# Designing a minibinder against a DinB family protein

A small alanine on the target's last helix lay at the centre of this site, with hydrophobic side chains and several glutamates around it. The target was a DinB family protein from Bacillales, possibly a single domain of it, and the binder was a helical miniprotein of 94 residues.

Target sequence: MNELIFRLSQIIDALPPELEALSETALASRPSPNKWSSKEILGHLCDSAIHNLTRFIHAQMEEAPFSIQKYDQNQWVRLQHYQLAPITDIIPFWIYLNKSILRIISAIPQEKCTTVCILPNGDTVTLQWLVSDYLTQMEHHLQQMAENLKLGGKS

Starting binder sequence: DDEDALFDRYDPLSRRAQAIEASGDDDDASTRFALMLMRRAGEARDDLLSADDDSEEKRDARAILRFLLFILAHLFASDDDDDEDEFADALDDY

This is the structural model for those sequences.
Amino acid sequence: MNELIFRLSQIIDALPPELEALSETALASRPSPNKWSSKEILGHLCDSAIHNLTRFIHAQMEEAPFSIQKYDQNQWVRLQHYQLAPITDIIPFWIYLNKSILRIISAIPQEKCTTVCILPNGDTVTLQWLVSDYLTQMEHHLQQMAENLKLGGKS
Amino acid sequence: DDEDALFDRYDPLSRRAQAIEASGDDDDASTRFALMLMRRAGEARDDLLSADDDSEEKRDARAILRFLLFILAHLFASDDDDDEDEFADALDDY
């Protein structure tokens, strides 16, 4: 758990200045009509934080096993209107959601780390694995943000 | 200056990418993705060097290069965990 706490803390500190340096044009560019822009990917990371914050709390409150539910990621990104929102609204939202998650995971008692969770596909995992997967998914999405960035006016 | 700091970060990563390409050790999806991002970083570096001083194009190229180098540093510093290869396929979900 301590390594996961350190990794998340480092990302919270390091990522915002890098995003603030980027133009709205670069962030809002979609690589194709059916792909998210980098701004929409950051928005999805906010939605992922909302859902995983809830999961981390519920897994500690409920009798094991705790069942994880999917949500419709595309509808969430659309209904949040991230593509039209200014990046200056989205960055603080991401920061404070993840600071809350950092506080929650830092306080998980060691005996709760092995709490059994059931994934939507029926597989069983631990709460510690769920926290690890949250960070792995975040890191993969940051890579997708990098892939989707375009210099202004270039196709 | 700020450009010198970016090039100090760029050059070691570029050399590492060239060594991977020369050795042919680029079989996995994570390594191929890192090499693709390194090519994008090279394009941003070229745009930075060719852009007019104080232009919006120069600021954009610098910011994109900064972000790419931030991601590439994490990719090259990450532990070699096979689980990441399966999640690389999920990057195409949207």

All structures and changes in binding described here were predicted by computation, and none was confirmed by measurement.

In the starting model, binder helix 3 lay across that alanine, A146, and reached the target's A14–S23 stretch. Helix 2 ran beside target residues Q143–L151, while helix 4 and the terminal Y94 made further contacts. Each step altered the working design, meaning the best one found up to that point.

## Step 1: F33L and L37F

The variant assessed here carried F33L and L37F, and its predicted binding was weaker than that of the working design. Both positions lay on binder helix 2. The smaller L33 kept target Q143 but lost E147, while F37 added Q143 to its contacts with A146 and E147. The pose shifted, and binder Y94 left target H141 and Q144 for L119 and P120. Moving the aromatic ring one turn along the helix may have fitted this surface less well, and the pair was dropped.

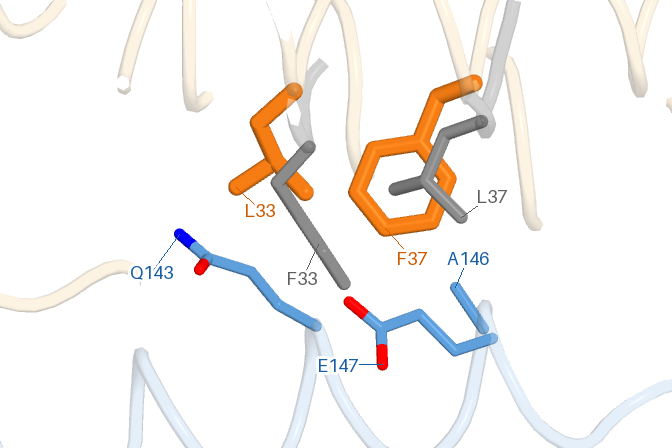
Binder replacements F33L and L37F beside target Q143, A146 and E147, with old side chains in gray, new ones in orange and target residues in blue. Throughout, dashed lines are the polar contacts of just the one model drawn; some don't hold up in repeat predictions, and the text doesn't count them.

## Step 2: F67V and A88E

All told, the variant with F67V and A88E was predicted to bind far more weakly, and it was discarded. On binder helix 3, F67 had filled a largely hydrophobic pocket lined by target L15, E18, L19, L22, M145, A146 and L149. A88, on helix 4, had made no lasting contact. The variant could not be placed reliably, so its contacts were unknown. Valine probably left much of the pocket empty, although A88E may have contributed.

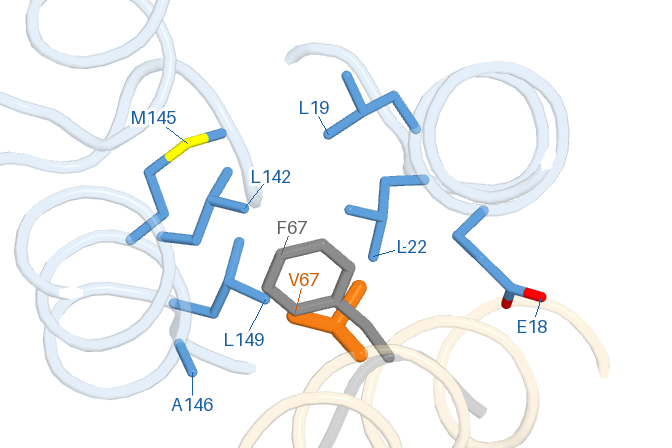
F67V laid onto the earlier pose, among target E18, L19, L22, L142, M145, A146 and L149.

## Step 3: M36K and I64W

Together, M36K and I64W badly hurt predicted binding and were not kept. M36 on binder helix 2 had rested against target E147, and I64 on helix 3 against target L151. No dependable pose emerged. A lysine near a glutamate would ordinarily be acceptable, which cast more suspicion on the bulky tryptophan, but the two were not tested apart.

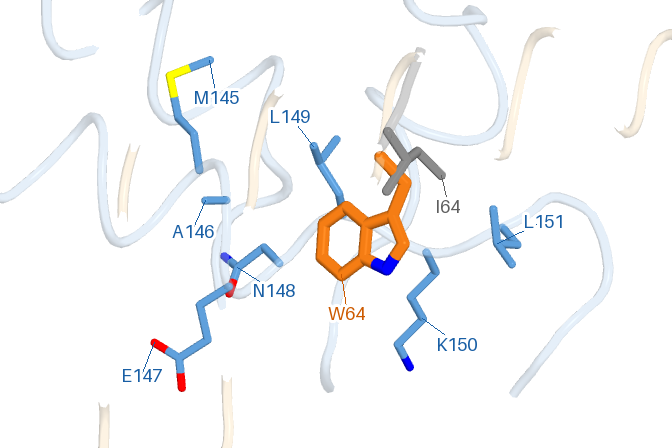
I64W laid onto the earlier pose, beside target residues M145 through L151.

## Step 4: F67Q and A90Q

According to the prediction, the variant with F67Q and A90Q bound far worse than the working design. Its placement was uncertain, and it was set aside. Binder A90, on helix 4, had no regular partner on the target. Glutamine at binder position 67 would have put a polar amide among target leucines and M145, plausibly a poor substitute for a hydrophobic ring.

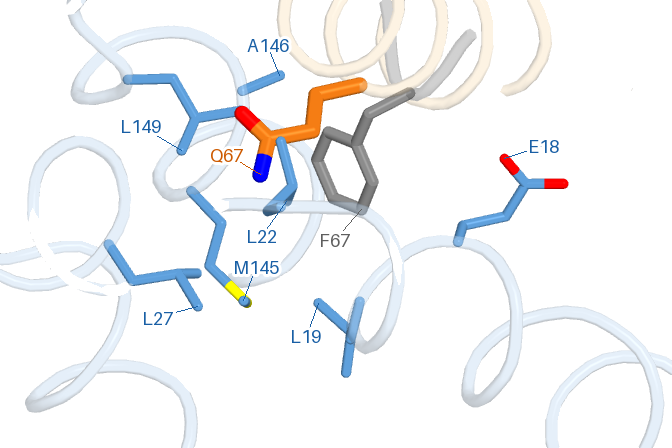
F67Q laid onto the earlier pose, near target E18, L19, L22, L27, M145, A146 and L149.

## Step 5: F33E and L37D

Against the target, the form with F33E and L37D performed worse in the prediction than the working design. Binder E33 sat close to the like charge of target E147, and D37 lost the contacts leucine had made with A146 and E147. As the pose shifted, binder M36 and R40 lost their hold on target E147, and binder D47 left target L151. New contacts by binder R40 and Y94 evidently did not compensate. Charge repulsion and lost hydrophobic contact were the likely costs, and both replacements were dropped.

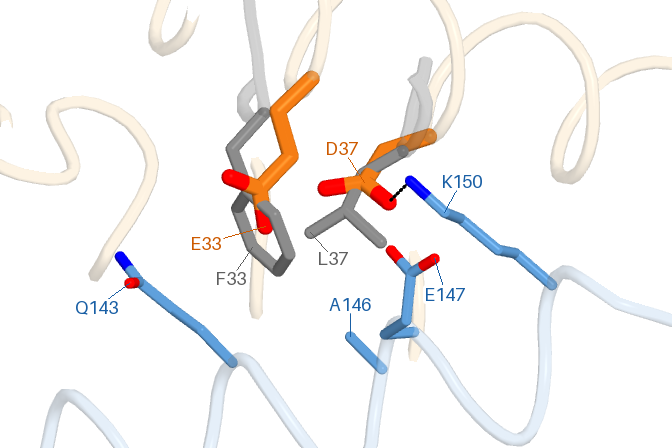
F33E and L37D on the binder, facing target Q143, A146, E147 and K150.

## Step 6: L37T and A63I

L37T with A63I appeared, in the model, to impair binding severely, so the working design stayed as it was. Binder L37 had covered target A146 and E147, and A63 on helix 3 had sat against target A21 and L22. The variant had no trustworthy pose. Isoleucine may have crowded a spot suited to a methyl group, while threonine offered less hydrophobic surface than leucine.

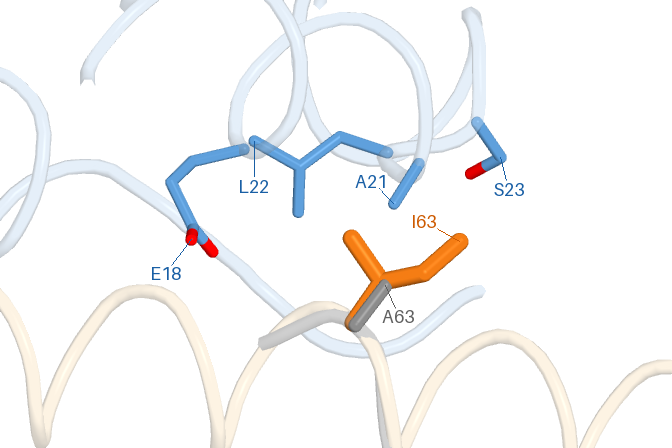
A63I laid onto the earlier pose, next to target E18, A21, L22 and S23.

## Step 7: I64M and L91K

For the variant carrying I64M and L91K, computed binding was far weaker than that of the working design. It could not be positioned with confidence and was rejected. Methionine kept the hydrophobic character of binder I64 but changed the shape offered to target L151. Binder L91 had no consistent target contact, though a lysine there could have disturbed helix 4. The known contacts did not explain so large a loss.

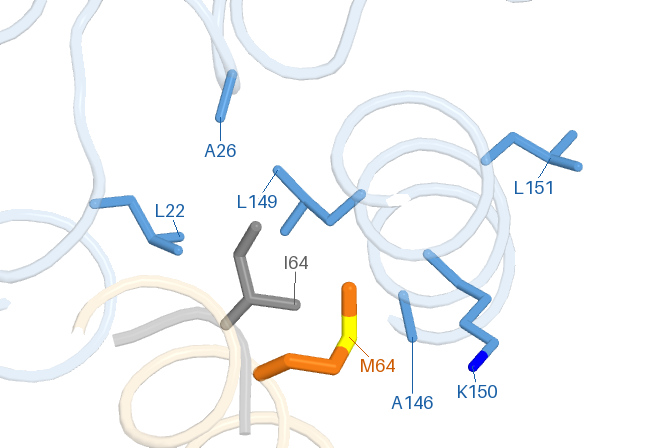
I64M on the binder, with target L22, A26, A146, L149, K150 and L151.

## Step 8: A61S and I64F

Overall, the variant with A61S and I64F was expected to bind much more weakly, and it was not retained. Both positions on binder helix 3 had faced target L151, with A61 only grazing it. Again no reliable pose was found. Tryptophan, methionine and phenylalanine at position 64 had all accompanied large losses, suggesting that isoleucine's compact, branched shape mattered, although each came with a second replacement.

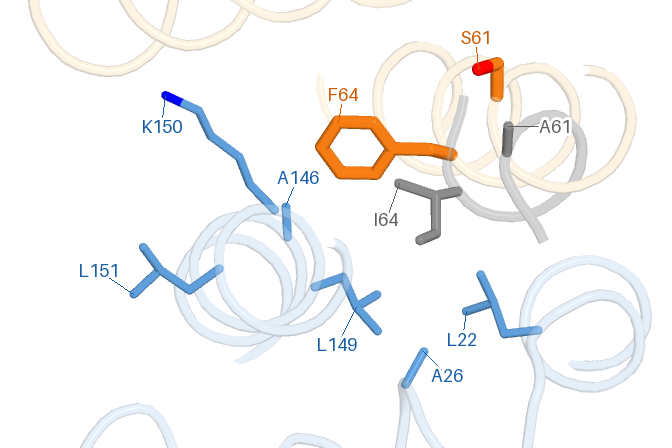
A61S and I64F near target L22, A26, A146, L149, K150 and L151.

## Step 9: F67W and Y94L

The combination of F67W and Y94L hurt modelled binding greatly and was dropped. Binder Y94 had lain against target W36, I41, H141 and Q144, and the variant gave no credible pose to compare. Tryptophan kept an aromatic ring at binder position 67 but may have been too large for the pocket. With the valine and glutamine results, this suggested a need for both the size and the hydrophobicity of phenylalanine.

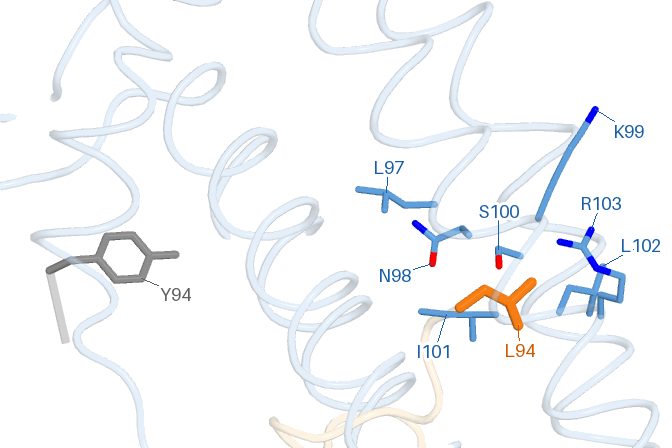
Y94L laid onto the earlier pose, with target residues L97 through R103.

## Step 10: F70A and E84G

By prediction, the variant with F70A and E84G bound far worse than the working design. Its pose was unresolved, and it was discarded. F70 on binder helix 3 had covered target A14, L15 and E18, a surface that alanine could hardly span. Binder E84 had no persistent target contact, but glycine could have loosened helix 4, so either replacement might have been responsible.

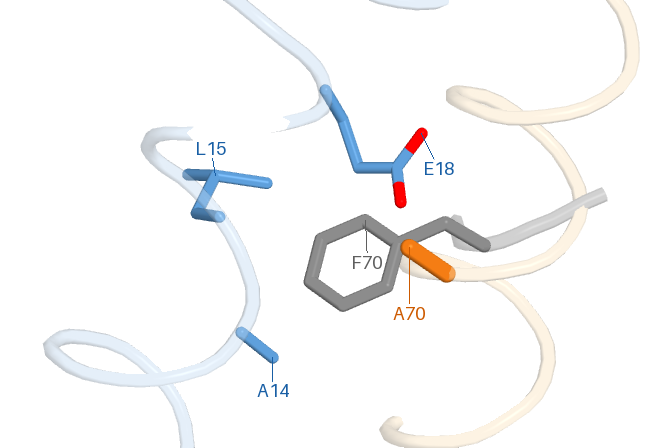
F70A on the binder, opposite target A14, L15 and E18.

## Step 11: F33A and S78R

The form with F33A and S78R performed better against the target in the prediction and became the working design. On binder helix 3, S78 had made no stable contact, whereas R78 formed a salt bridge with target E139. Binder A33 only brushed target Q143 and E147, where phenylalanine had rested. The pose shifted, and binder Y94 exchanged target H141 and Q144 for L119, P120 and a backbone hydrogen bond to R55.

Similar movements of Y94 had occurred in steps 1 and 5, so the salt bridge was the more plausible source of the gain. Neither replacement was tested alone, but the ring at position 33 seemed dispensable.

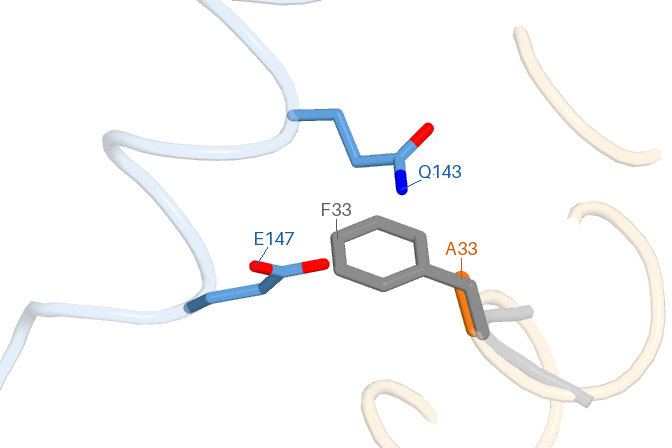
F33A on the binder, beside target Q143 and E147.

## Step 12: R40K and I71V

R40K with I71V appeared to improve predicted binding, and both were carried into the working design. On binder helix 2, R40 had donated hydrogen bonds to the backbone of target E147 and L149, close to the positive K150. K40 kept those bonds, added one to the backbone of A146 and lay against L151. Exposed carbonyls at the end of a helix suit a positive group, and the compact lysine tip may have fitted them better.

On binder helix 3, V71 kept target L142 and A146 and also reached Q143. Binder E43 took over from D47 against target L151, and binder F67 lost target E18. The gain belonged to the pair.

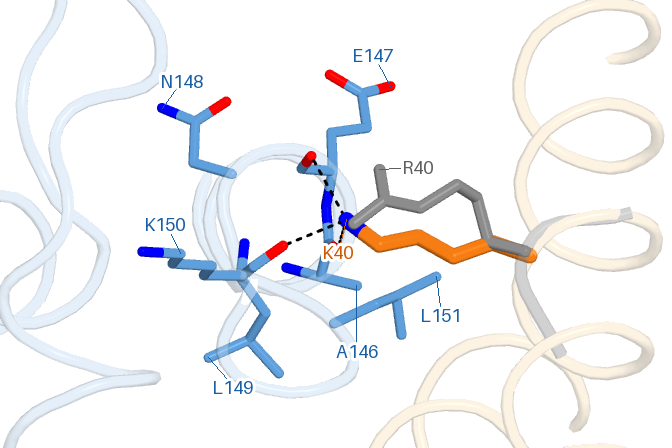
R40K on the binder, beside target residues A146 through L151.

## Step 13: H74L and Y94R

With H74L and Y94R, predicted binding was on par with that of the working design, which was left unchanged. On binder helix 3, H74 had no settled contact, and L74 just skimmed target I11 and L142. Binder Y94 had touched target L119, P120 and L130 and hydrogen-bonded to R55 and D133. In a shifted pose, R94 lay against target W36 instead. Losing the tyrosine's contacts at no net cost suggested an adaptable terminus.

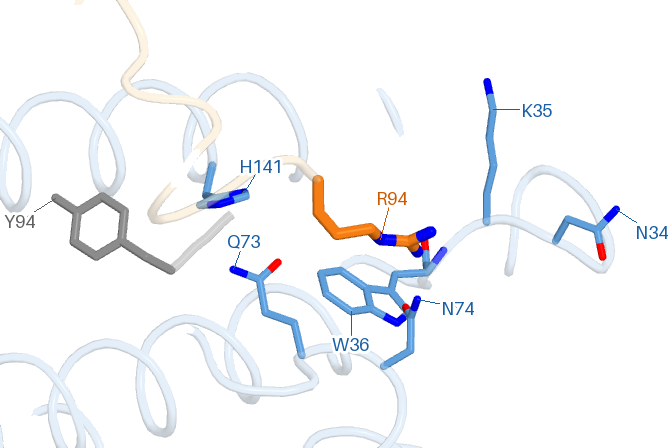
Y94R with the old binder laid onto the new pose, near target N34, K35, W36, Q73, N74 and H141.

## Step 14: D60N and L68Y

On balance, the variant with D60N and L68Y was computed to bind more weakly and was not adopted. Both sat on binder helix 3, where N60, like D60, only grazed target S23. Y68 kept target A146 and reached L151, and binder F67 gained target L15 and E18. However, binder K40 lost its bonds to the backbone of target A146 and L149, and binder L37 left target E147. The larger ring may have pushed helix 2 away from these partners.

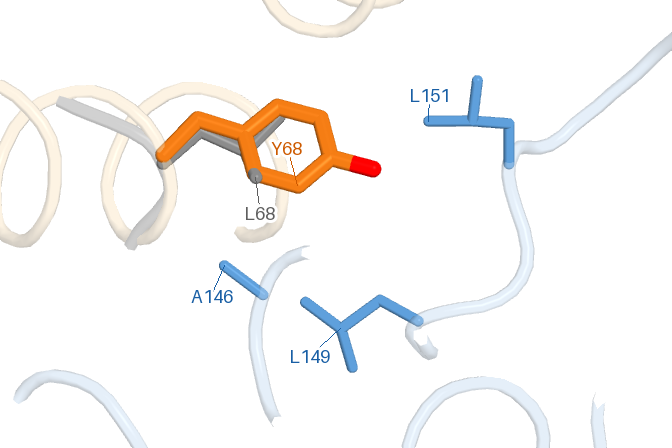
L68Y on the binder, near target A146, L149 and L151.

## Step 15: M36R and D52E

The change to M36R and D52E was neutral for predicted binding and was not kept. Binder M36 no longer had a regular contact in the working design, and R36 made a salt bridge with target E147. Binder loop position 52 stayed off the target with either side chain, while binder D92 gained target Q137. The new salt bridge may have been too exposed to water to add much.

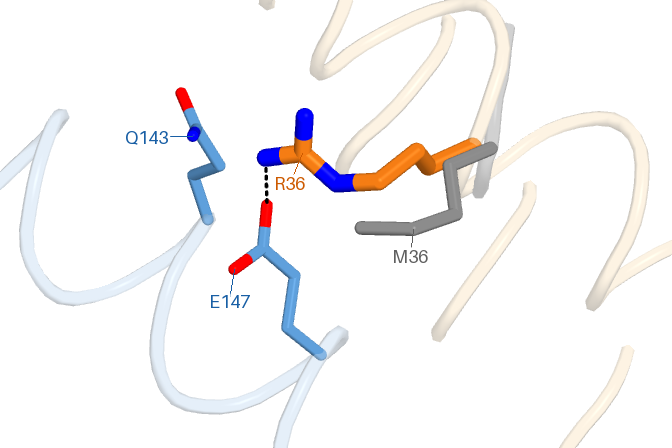
M36R on the binder, facing target Q143 and E147.

## Step 16: K40F and F87D

The prediction had the variant with K40F and F87D binding worse than the working design, and it was dropped. Binder F40 lay against target E147, K150 and L151 but could not make lysine's hydrogen bonds to the backbone. Binder E43 and I64 both lost target L151, although E43 gained a salt bridge with target K150. On helix 4, position 87 merely traded a faint contact with target T136 for one with H140. Losing the donor at position 40 was the likelier cause.

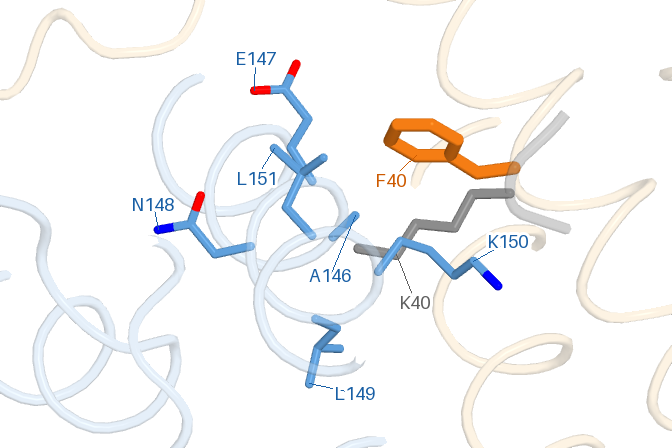
K40F on the binder, beside target residues A146 through L151.

## Step 17: M36R and Y94R

In the model, the form combining M36R and Y94R performed on a par with the working design and did not replace it. Binder R36 again paired with target E147. Binder R94 gave up the tyrosine's partners, lay against target W36 and hydrogen-bonded to N74, with a backbone bond to Q144. Binder L91 and D92 also gained hydrogen bonds, to target Q73 and H44 respectively. These additions near the terminus seemed only to offset what was lost.

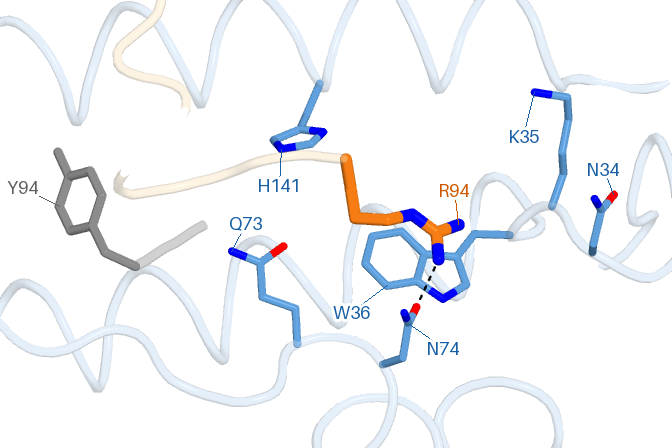
Y94R with the old binder laid onto the new pose, among target N34, K35, W36, Q73, N74 and H141.

## Step 18: K40E and L75K

K40E with L75K appeared to impair computed binding, and neither was kept. Binder E40 lost the backbone hydrogen bonds and only brushed target A146 and E147, as expected for a negative group facing carbonyl oxygens. On helix 3, K75 retained leucine's contact with target Q143 and added a hydrogen bond to it. Binder E43 lost target L151, and binder Y94 lost its bond to target D133. As in step 16, the result pointed to a need for a positive donor at position 40.

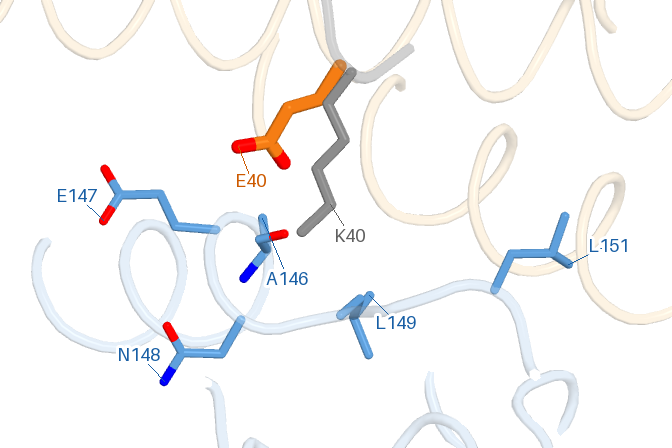
K40E on the binder, near target A146, E147, N148, L149 and L151.

## The final design

The best design was the one from step 12, carrying F33A, R40K, I71V and S78R. It was predicted to bind far better than the starting design, with a confidently modelled interface.

Final binder sequence: DDEDALFDRYDPLSRRAQAIEASGDDDDASTRAALMLMRKAGEARDDLLSADDDSEEKRDARAILRFLLFVLAHLFARDDDDDEDEFADALDDY

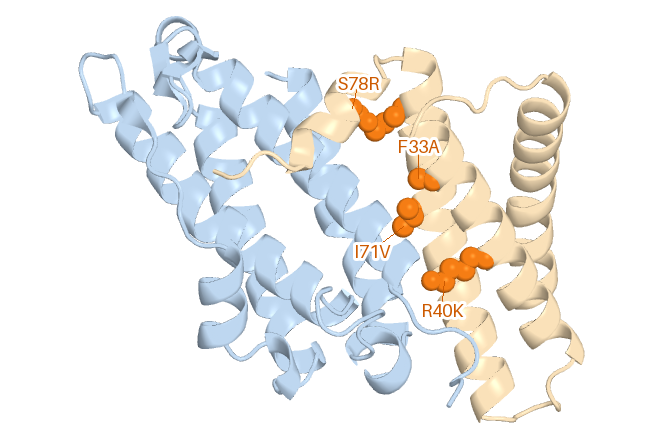
The whole final complex, with the target in pale blue, the binder in pale orange and side chains that differ from the start as orange spheres.

## What the target wanted from a binder

Because replacements came in pairs, preferences at single positions remained inferences. The predictions favored a closely fitted hydrophobic face on binder helix 3: F67 in the pocket by target L19, L22, M145 and A146, F70 over A14, L15 and E18, and I64 against L151. Around these, they favored binder A63 against target A21 and L22, with aliphatic L37, L68 and V71 surrounding target A146.

At the edges, the favored designs placed positive groups against particular acceptors. Binder K40 met the backbone of target A146, E147 and L149, binder R78 paired with target E139, and the untested binder R66 paired with target E18. Alanine sufficed at binder position 33, while arginine at 36 or 94 brought no predicted gain.

The predictions argued against resizing or adding polarity at binder position 67, shrinking 70, reshaping 64 and enlarging 63 or 68. They also disfavored acidic side chains at 33 and 37 near target E147, and any side chain at 40 that could not donate hydrogen bonds to the end of the target's last helix.